Client: The target is a bacterial DUF3501 family protein.

Target sequence: MKLKRNDLWSLEEYAAERESFRAMILKHKKVRQVALGPHATLYFEDRLTMKYQVQEMLRVERIFEREEIEEELAAYNPLIPDGRNWKATFMIEYGDEDERREALSKMGGIEETLWVQVGNGEKSYAITNEDMERTRDTKAAAVHFTRFELSDTDLESIKNGHEIRFGLDHPSLATTVTLDVKERLSLVADLDL

Starting minibinder: MTIEEMKEFVELLERKFPGILARVFMNNPKFPVLAVKYRGKTLVFKLTKKTAERIIKKLEELQ

Here is the predicted structure of the unmutated complex.
Amino acid sequence: MKLKRNDLWSLEEYAAERESFRAMILKHKKVRQVALGPHATLYFEDRLTMKYQVQEMLRVERIFEREEIEEELAAYNPLIPDGRNWKATFMIEYGDEDERREALSKMGGIEETLWVQVGNGEKSYAITNEDMERTRDTKAAAVHFTRFELSDTDLESIKNGHEIRFGLDHPSLATTVTLDVKERLSLVADLDL
Amino acid sequence: MTIEEMKEFVELLERKFPGILARVFMNNPKFPVLAVKYRGKTLVFKLTKKTAERIIKKLEELQ
């Protein structure tokens, strides 16, 4: 569900709540990072992580006027799942920059091979964000914004407790991961079941 | 910010912060968003001319 002005603390209220809220957000984020092997990770966004982003930006920029607050909400709300999907940043990571560059040169199309599968259902391939930088770059990008749309069949299967798997089919990073209990609980909370 | 200005900003971040991963998303074209991973932290920012300097300062705190 999208954030509204009434979902936010005022600047004064946030100053009082900030320390405990940040501690909770750190724990929350840990169960929303799904590793696809040692070099690829999905970082799932939700209403709570976007509330944190909004509250931090309002604080840093000292934004208190209603119209400006609404502009912040309009910027971050599109990153919140709609109840029938998951939204994540997909990142390809290497400790060494030269190693990363060489690996990415061999990973053309890897974002097109990213998928989710519920139970024995069909793989649903991620919808990747298209921007000017991506459409003009012939090498694989290290960062992708991804969206996983779930069918009515998938949603029913999730409600019935079926497992959730994410994977990549690209030869350079082929892998399959089943969400553990904590990850599953967190991601299922994004859905309208 | 224009698309060219956003490209220049990402290039600046890549020069200034070795190992940074950064990309601009236009899910809402009126309000571009910058996603960053640096020194183990994943951050998301509204990207405007006003916020650009503060993004740099935030990333400098992580160095």

Consultant: Every structure and binding outcome here is predicted from models of the complex, not measured.

Client: How does the first step, T51K, alter the way the binder recognises the target?

Consultant: Predicted recognition is about the same. Thr51, on the binder's second helix, only grazes target Met57 and Glu61. Lysine forms salt bridges with target Glu61 and Glu72, but the cost of ordering and desolvating it may cancel that attraction. The starting design remains the incumbent, our best so far.

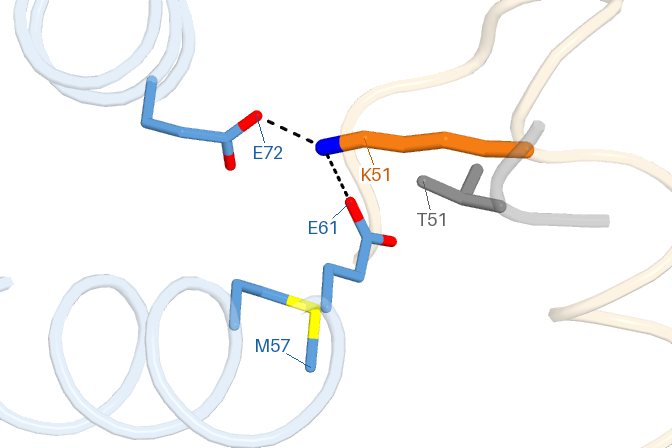
T51K beside target Met57, Glu61 and Glu72, with the old side chain gray, the new one orange and target residues blue. Throughout, dashed lines are the polar contacts of just the one model drawn; the description keeps to bonds found in a majority of the models.

Client: What is the net effect of L21A on binding?

Consultant: Essentially none is predicted. Leu21, on the binder's first strand, rests against target Met91, Arg100 and Val143. Alanine gives up most of that packing, while the backbones of binder Gly19 and Ile20 gain hydrogen bonds to target Arg100, perhaps compensating. Leucine stays.

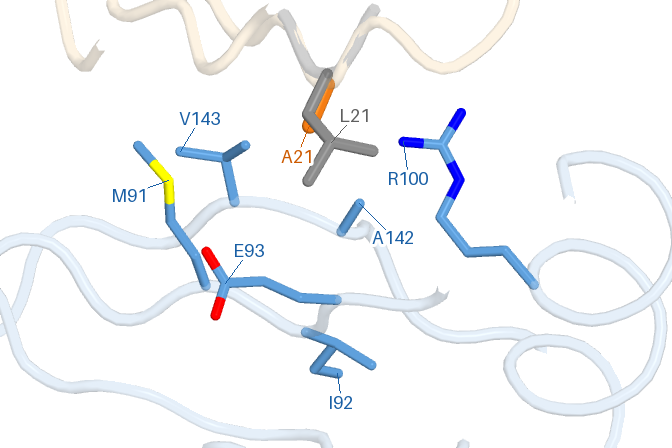
L21A with target Met91, Arg100 and Val143.

Client: Describe the change in predicted affinity from I3V.

Consultant: It holds steady. Ile3, on the binder's first helix, just brushes target Met132, and the shorter valine has no consistent contact. There seems little to lose here, and the mutation is not kept.

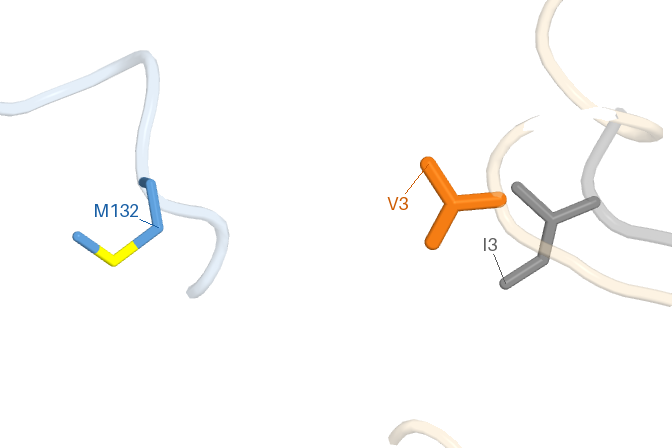
I3V near target Met132.

Client: My colleague thinks T51I binds more poorly than the incumbent. Is that true?

Consultant: Yes, the prediction is weaker binding, so threonine stays. It lies at the fringe of target Met57 and Glu61, whereas the isoleucine variant cannot be placed reliably, leaving no contacts to compare. Since lysine is tolerated, this position near acidic residues may prefer a polar side chain.

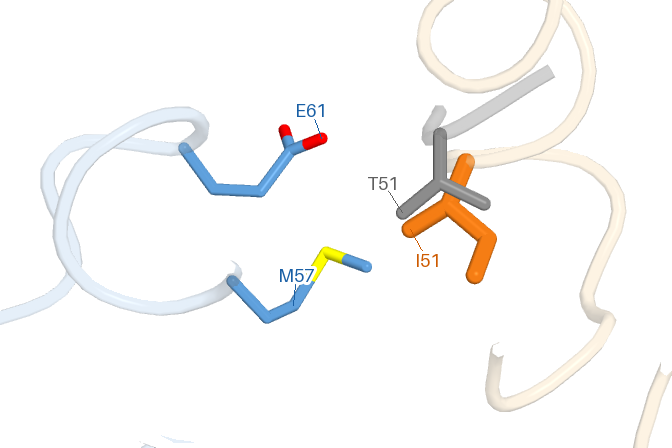
T51I with target Met57 and Glu61.

Client: How does T42I affect recognition?

Consultant: Modelled recognition hardly changes. Thr42, on the binder's third strand, lies against target Tyr43, and isoleucine also reaches target Met91. That extra hydrophobic contact is apparently not enough, and the incumbent stands.

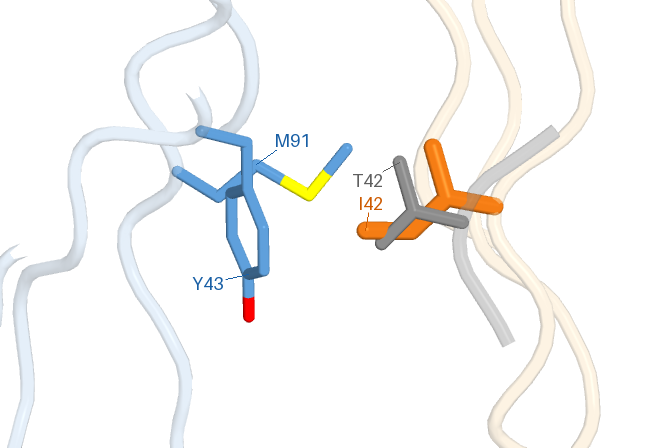
T42I beside target Tyr43 and Met91.

Client: What is the net effect of giving the incumbent F25N?

Consultant: A large net gain in predicted binding. Phe25, on the binder's first strand, contacts target Val143, His144 and Phe145, while asparagine keeps only Phe145. Binder Arg23 and Ala35 now meet that ring too, and binder Asn27 shifts from it to target Glu130, although binder Val44 loses its packing against target Gln53. I infer that the bulky phenylalanine keeps its neighbours from settling onto the target. F25N joins the incumbent.

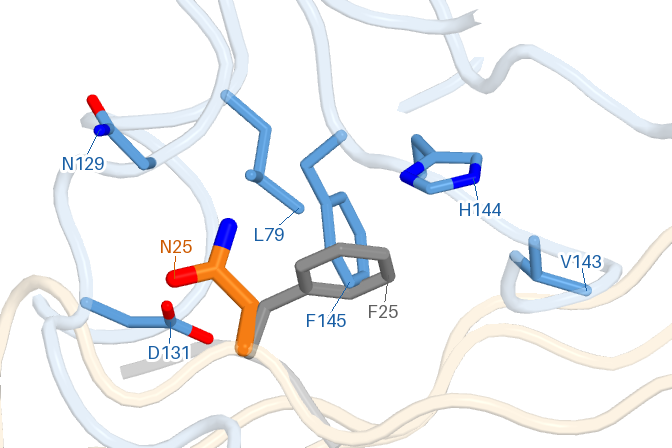
F25N with target Val143, His144 and Phe145.

Client: What happens to predicted affinity with M26R?

Consultant: It stays level. Methionine and arginine at this binder loop position both merely skim target Asp131. The positive charge yields no salt bridge, and methionine is retained.

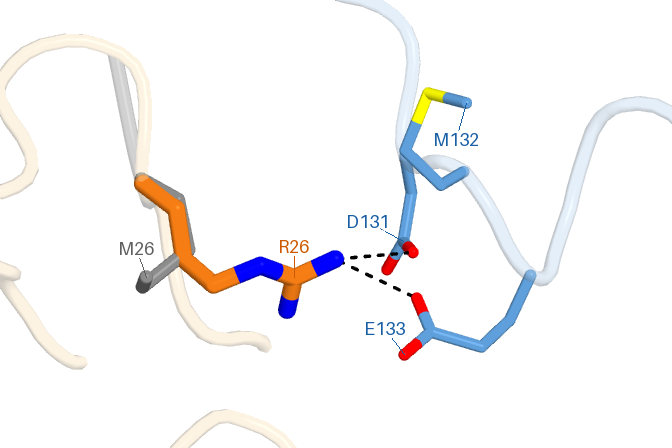
M26R near target Asp131, Met132 and Glu133.

Client: Does A22I weaken binding, as my colleague suspects?

Consultant: Yes, predicted binding is far weaker. Either residue, on the binder's first strand, scarcely meets target Val143. However, binder Arg23 loses its hydrogen bond to the Val143 backbone, binder Asn27 loses one to target Glu130, and binder Val24 pairs its backbone with target Met132. The larger, branched side chain may displace the strand, so alanine stays.

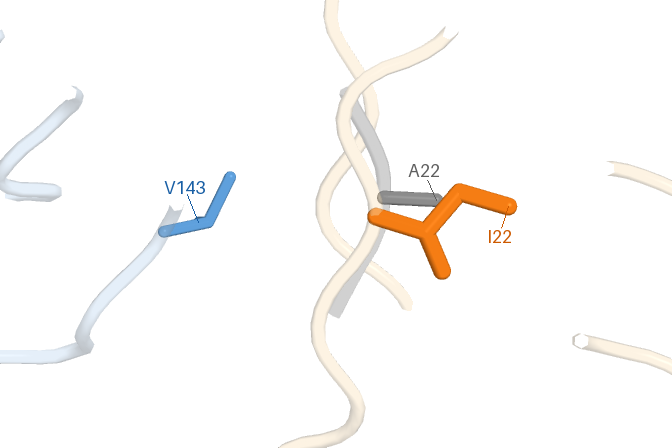
A22I beside target Val143.

Client: How does K37R alter recognition?

Consultant: It is effectively unchanged in the models. Lys37, on the binder's second strand, hydrogen-bonds to target Tyr43, leans on target Met91 and forms a salt bridge with target Glu93. Arginine, also long and positive, does all the same things. Lysine is kept.

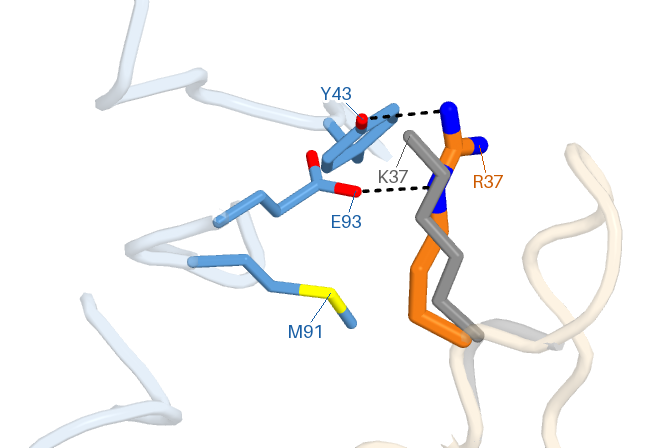
K37R with target Tyr43, Met91 and Glu93.

Client: What is the net effect of T42W?

Consultant: A net loss in predicted binding. Tryptophan preserves this third-strand position's contact with target Tyr43 and its backbone hydrogen bond to target Lys29, and adds packing against target Lys29, Phe44 and Glu45. Meanwhile, binder Lys37 loses packing against target Glu93. The double ring may be too bulky to fit without disturbing its neighbours, and the mutation is dropped.

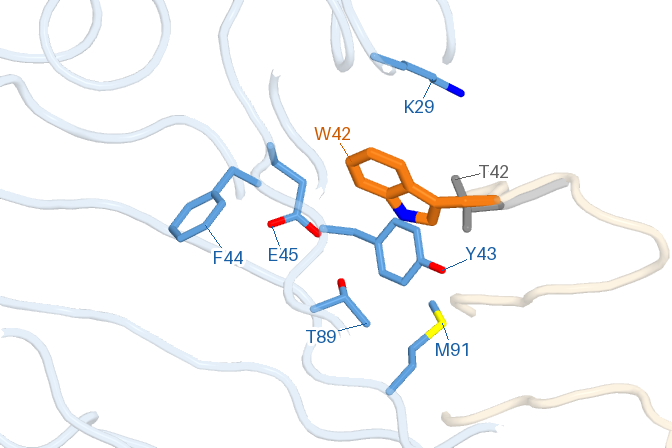
T42W among target Lys29, Tyr43, Phe44 and Glu45.

Client: Describe how predicted affinity responds to V44W.

Consultant: It rises. Val44, on the binder's third strand, offers a backbone hydrogen bond to target Gln53. Tryptophan keeps it and spreads across target Glu45, Gln53, Leu79 and Phe145, suggesting that it fills space valine leaves empty. Elsewhere, binder Asn28 and Phe31 gain contacts with target Ala74 and Glu71 respectively, while binder Asn27 lets go of target Glu130. The incumbent becomes F25N+V44W.

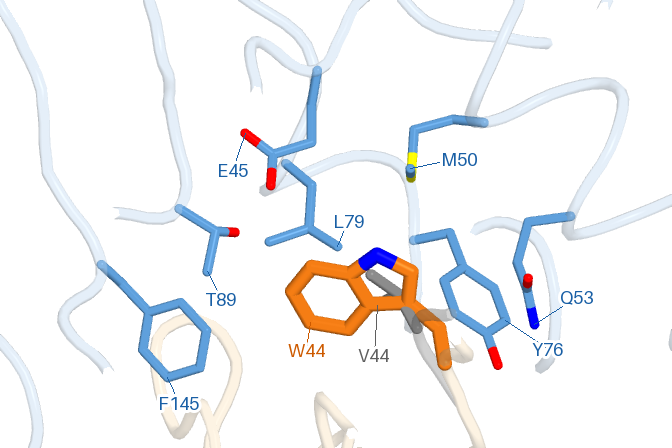
V44W with target Glu45, Gln53, Leu79 and Phe145.

Client: My colleague expects F45W to bind more poorly than that incumbent. Do you agree?

Consultant: No, predicted binding is comparable. Phe45, on the binder's third strand, makes only glancing contact with target Gln53 and Tyr76. Tryptophan reaches target Met57, but binder Lys46 loses packing against target Glu72, so gains and losses may balance. Phenylalanine remains.

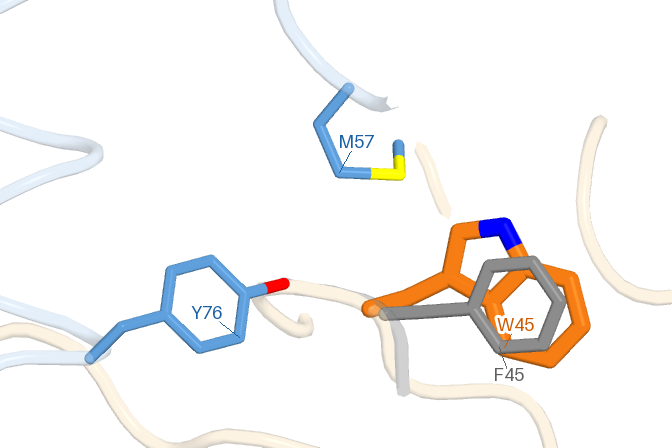
F45W near target Met57 and Tyr76.

Client: How does T42Y change recognition of the target?

Consultant: Predicted recognition improves. In this incumbent, binder Thr42 hardly reaches target Tyr43 and Met91. Tyrosine packs against both and hydrogen-bonds to target Glu45 and Thr89, while binder Asn27 gains a hydrogen bond to target Asn129. A single ring tipped with a hydroxyl plausibly supplies polar bonds that isoleucine cannot, without tryptophan's width. Those earlier steps lack V44W, though, so the comparison is imperfect. T42Y is carried forward.

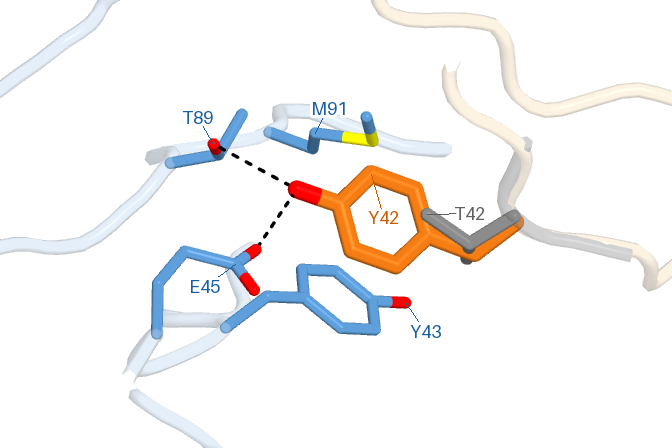
T42Y among target Tyr43, Glu45, Thr89 and Met91.

Client: What does R23K do to binding overall?

Consultant: No appreciable net effect is predicted. On the binder's first strand, lysine keeps arginine's hydrogen bond to the backbone of target Val143 and its packing against target Val143 and Phe145. The salt bridge to target Asp131 disappears, as does the bond from binder Asn27 to target Asn129, suggesting that neither is essential. Arginine stays.

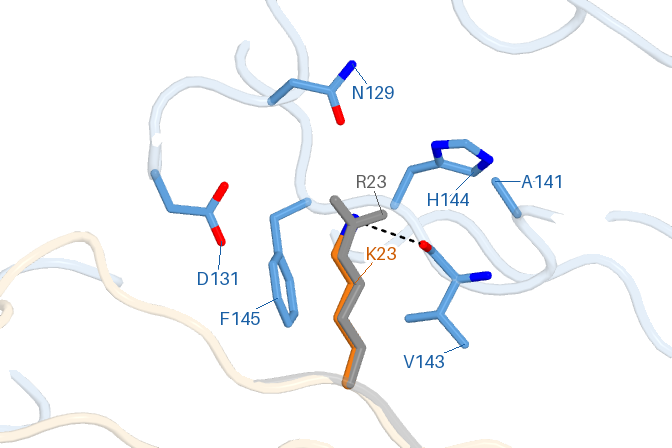
R23K with target Asn129, Asp131, Val143 and Phe145.

Client: Describe the change in predicted affinity from N28E.

Consultant: It holds steady. Asn28, in a binder loop, hydrogen-bonds to the backbone of target Ala74. Glutamate, whose charged side chain cannot donate a hydrogen bond, sits against target Pro78 instead. The exchange looks about even, and the incumbent stands.

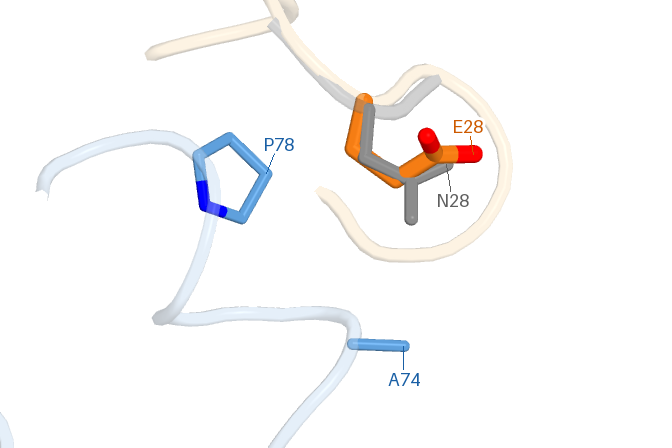
N28E beside target Ala74 and Pro78.

Client: Which design is best overall?

Consultant: F25N+T42Y+V44W, which is predicted to bind far better than the start, with a confidently modelled interface.

Its sequence is: MTIEEMKEFVELLERKFPGILARVNMNNPKFPVLAVKYRGKYLWFKLTKKTAERIIKKLEELQ

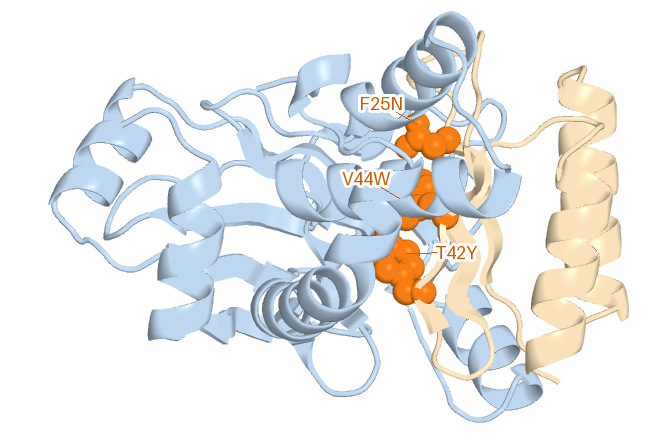
The whole final complex, with the target pale blue, the binder pale orange and the side chains of F25N+T42Y+V44W as orange spheres.

Client: What does this target want from a binder?

Consultant: The predictions favor side chains sized to their sites. On the binder's third strand, that means a broad aromatic, Trp44, against target Leu79 and Phe145, and a hydroxyl-bearing ring, Tyr42, bonding to target Glu45 and Thr89. On its first strand, they favor the compact Asn25 and Ala22.

Around these, the models place long positive side chains at binder positions 23 and 37, facing target Val143 and Glu93 respectively, and either lysine or arginine serves. Binder Lys46 and Arg54 pair with target Glu72 and Glu61, and binder Phe31 covers target Ala74 and Ala75, though no step tests those three positions.

The predictions argue against phenylalanine at binder position 25, isoleucine at 22 or 51, and tryptophan at 42. Extra charge at 26, 28 or 51 brings no expected gain.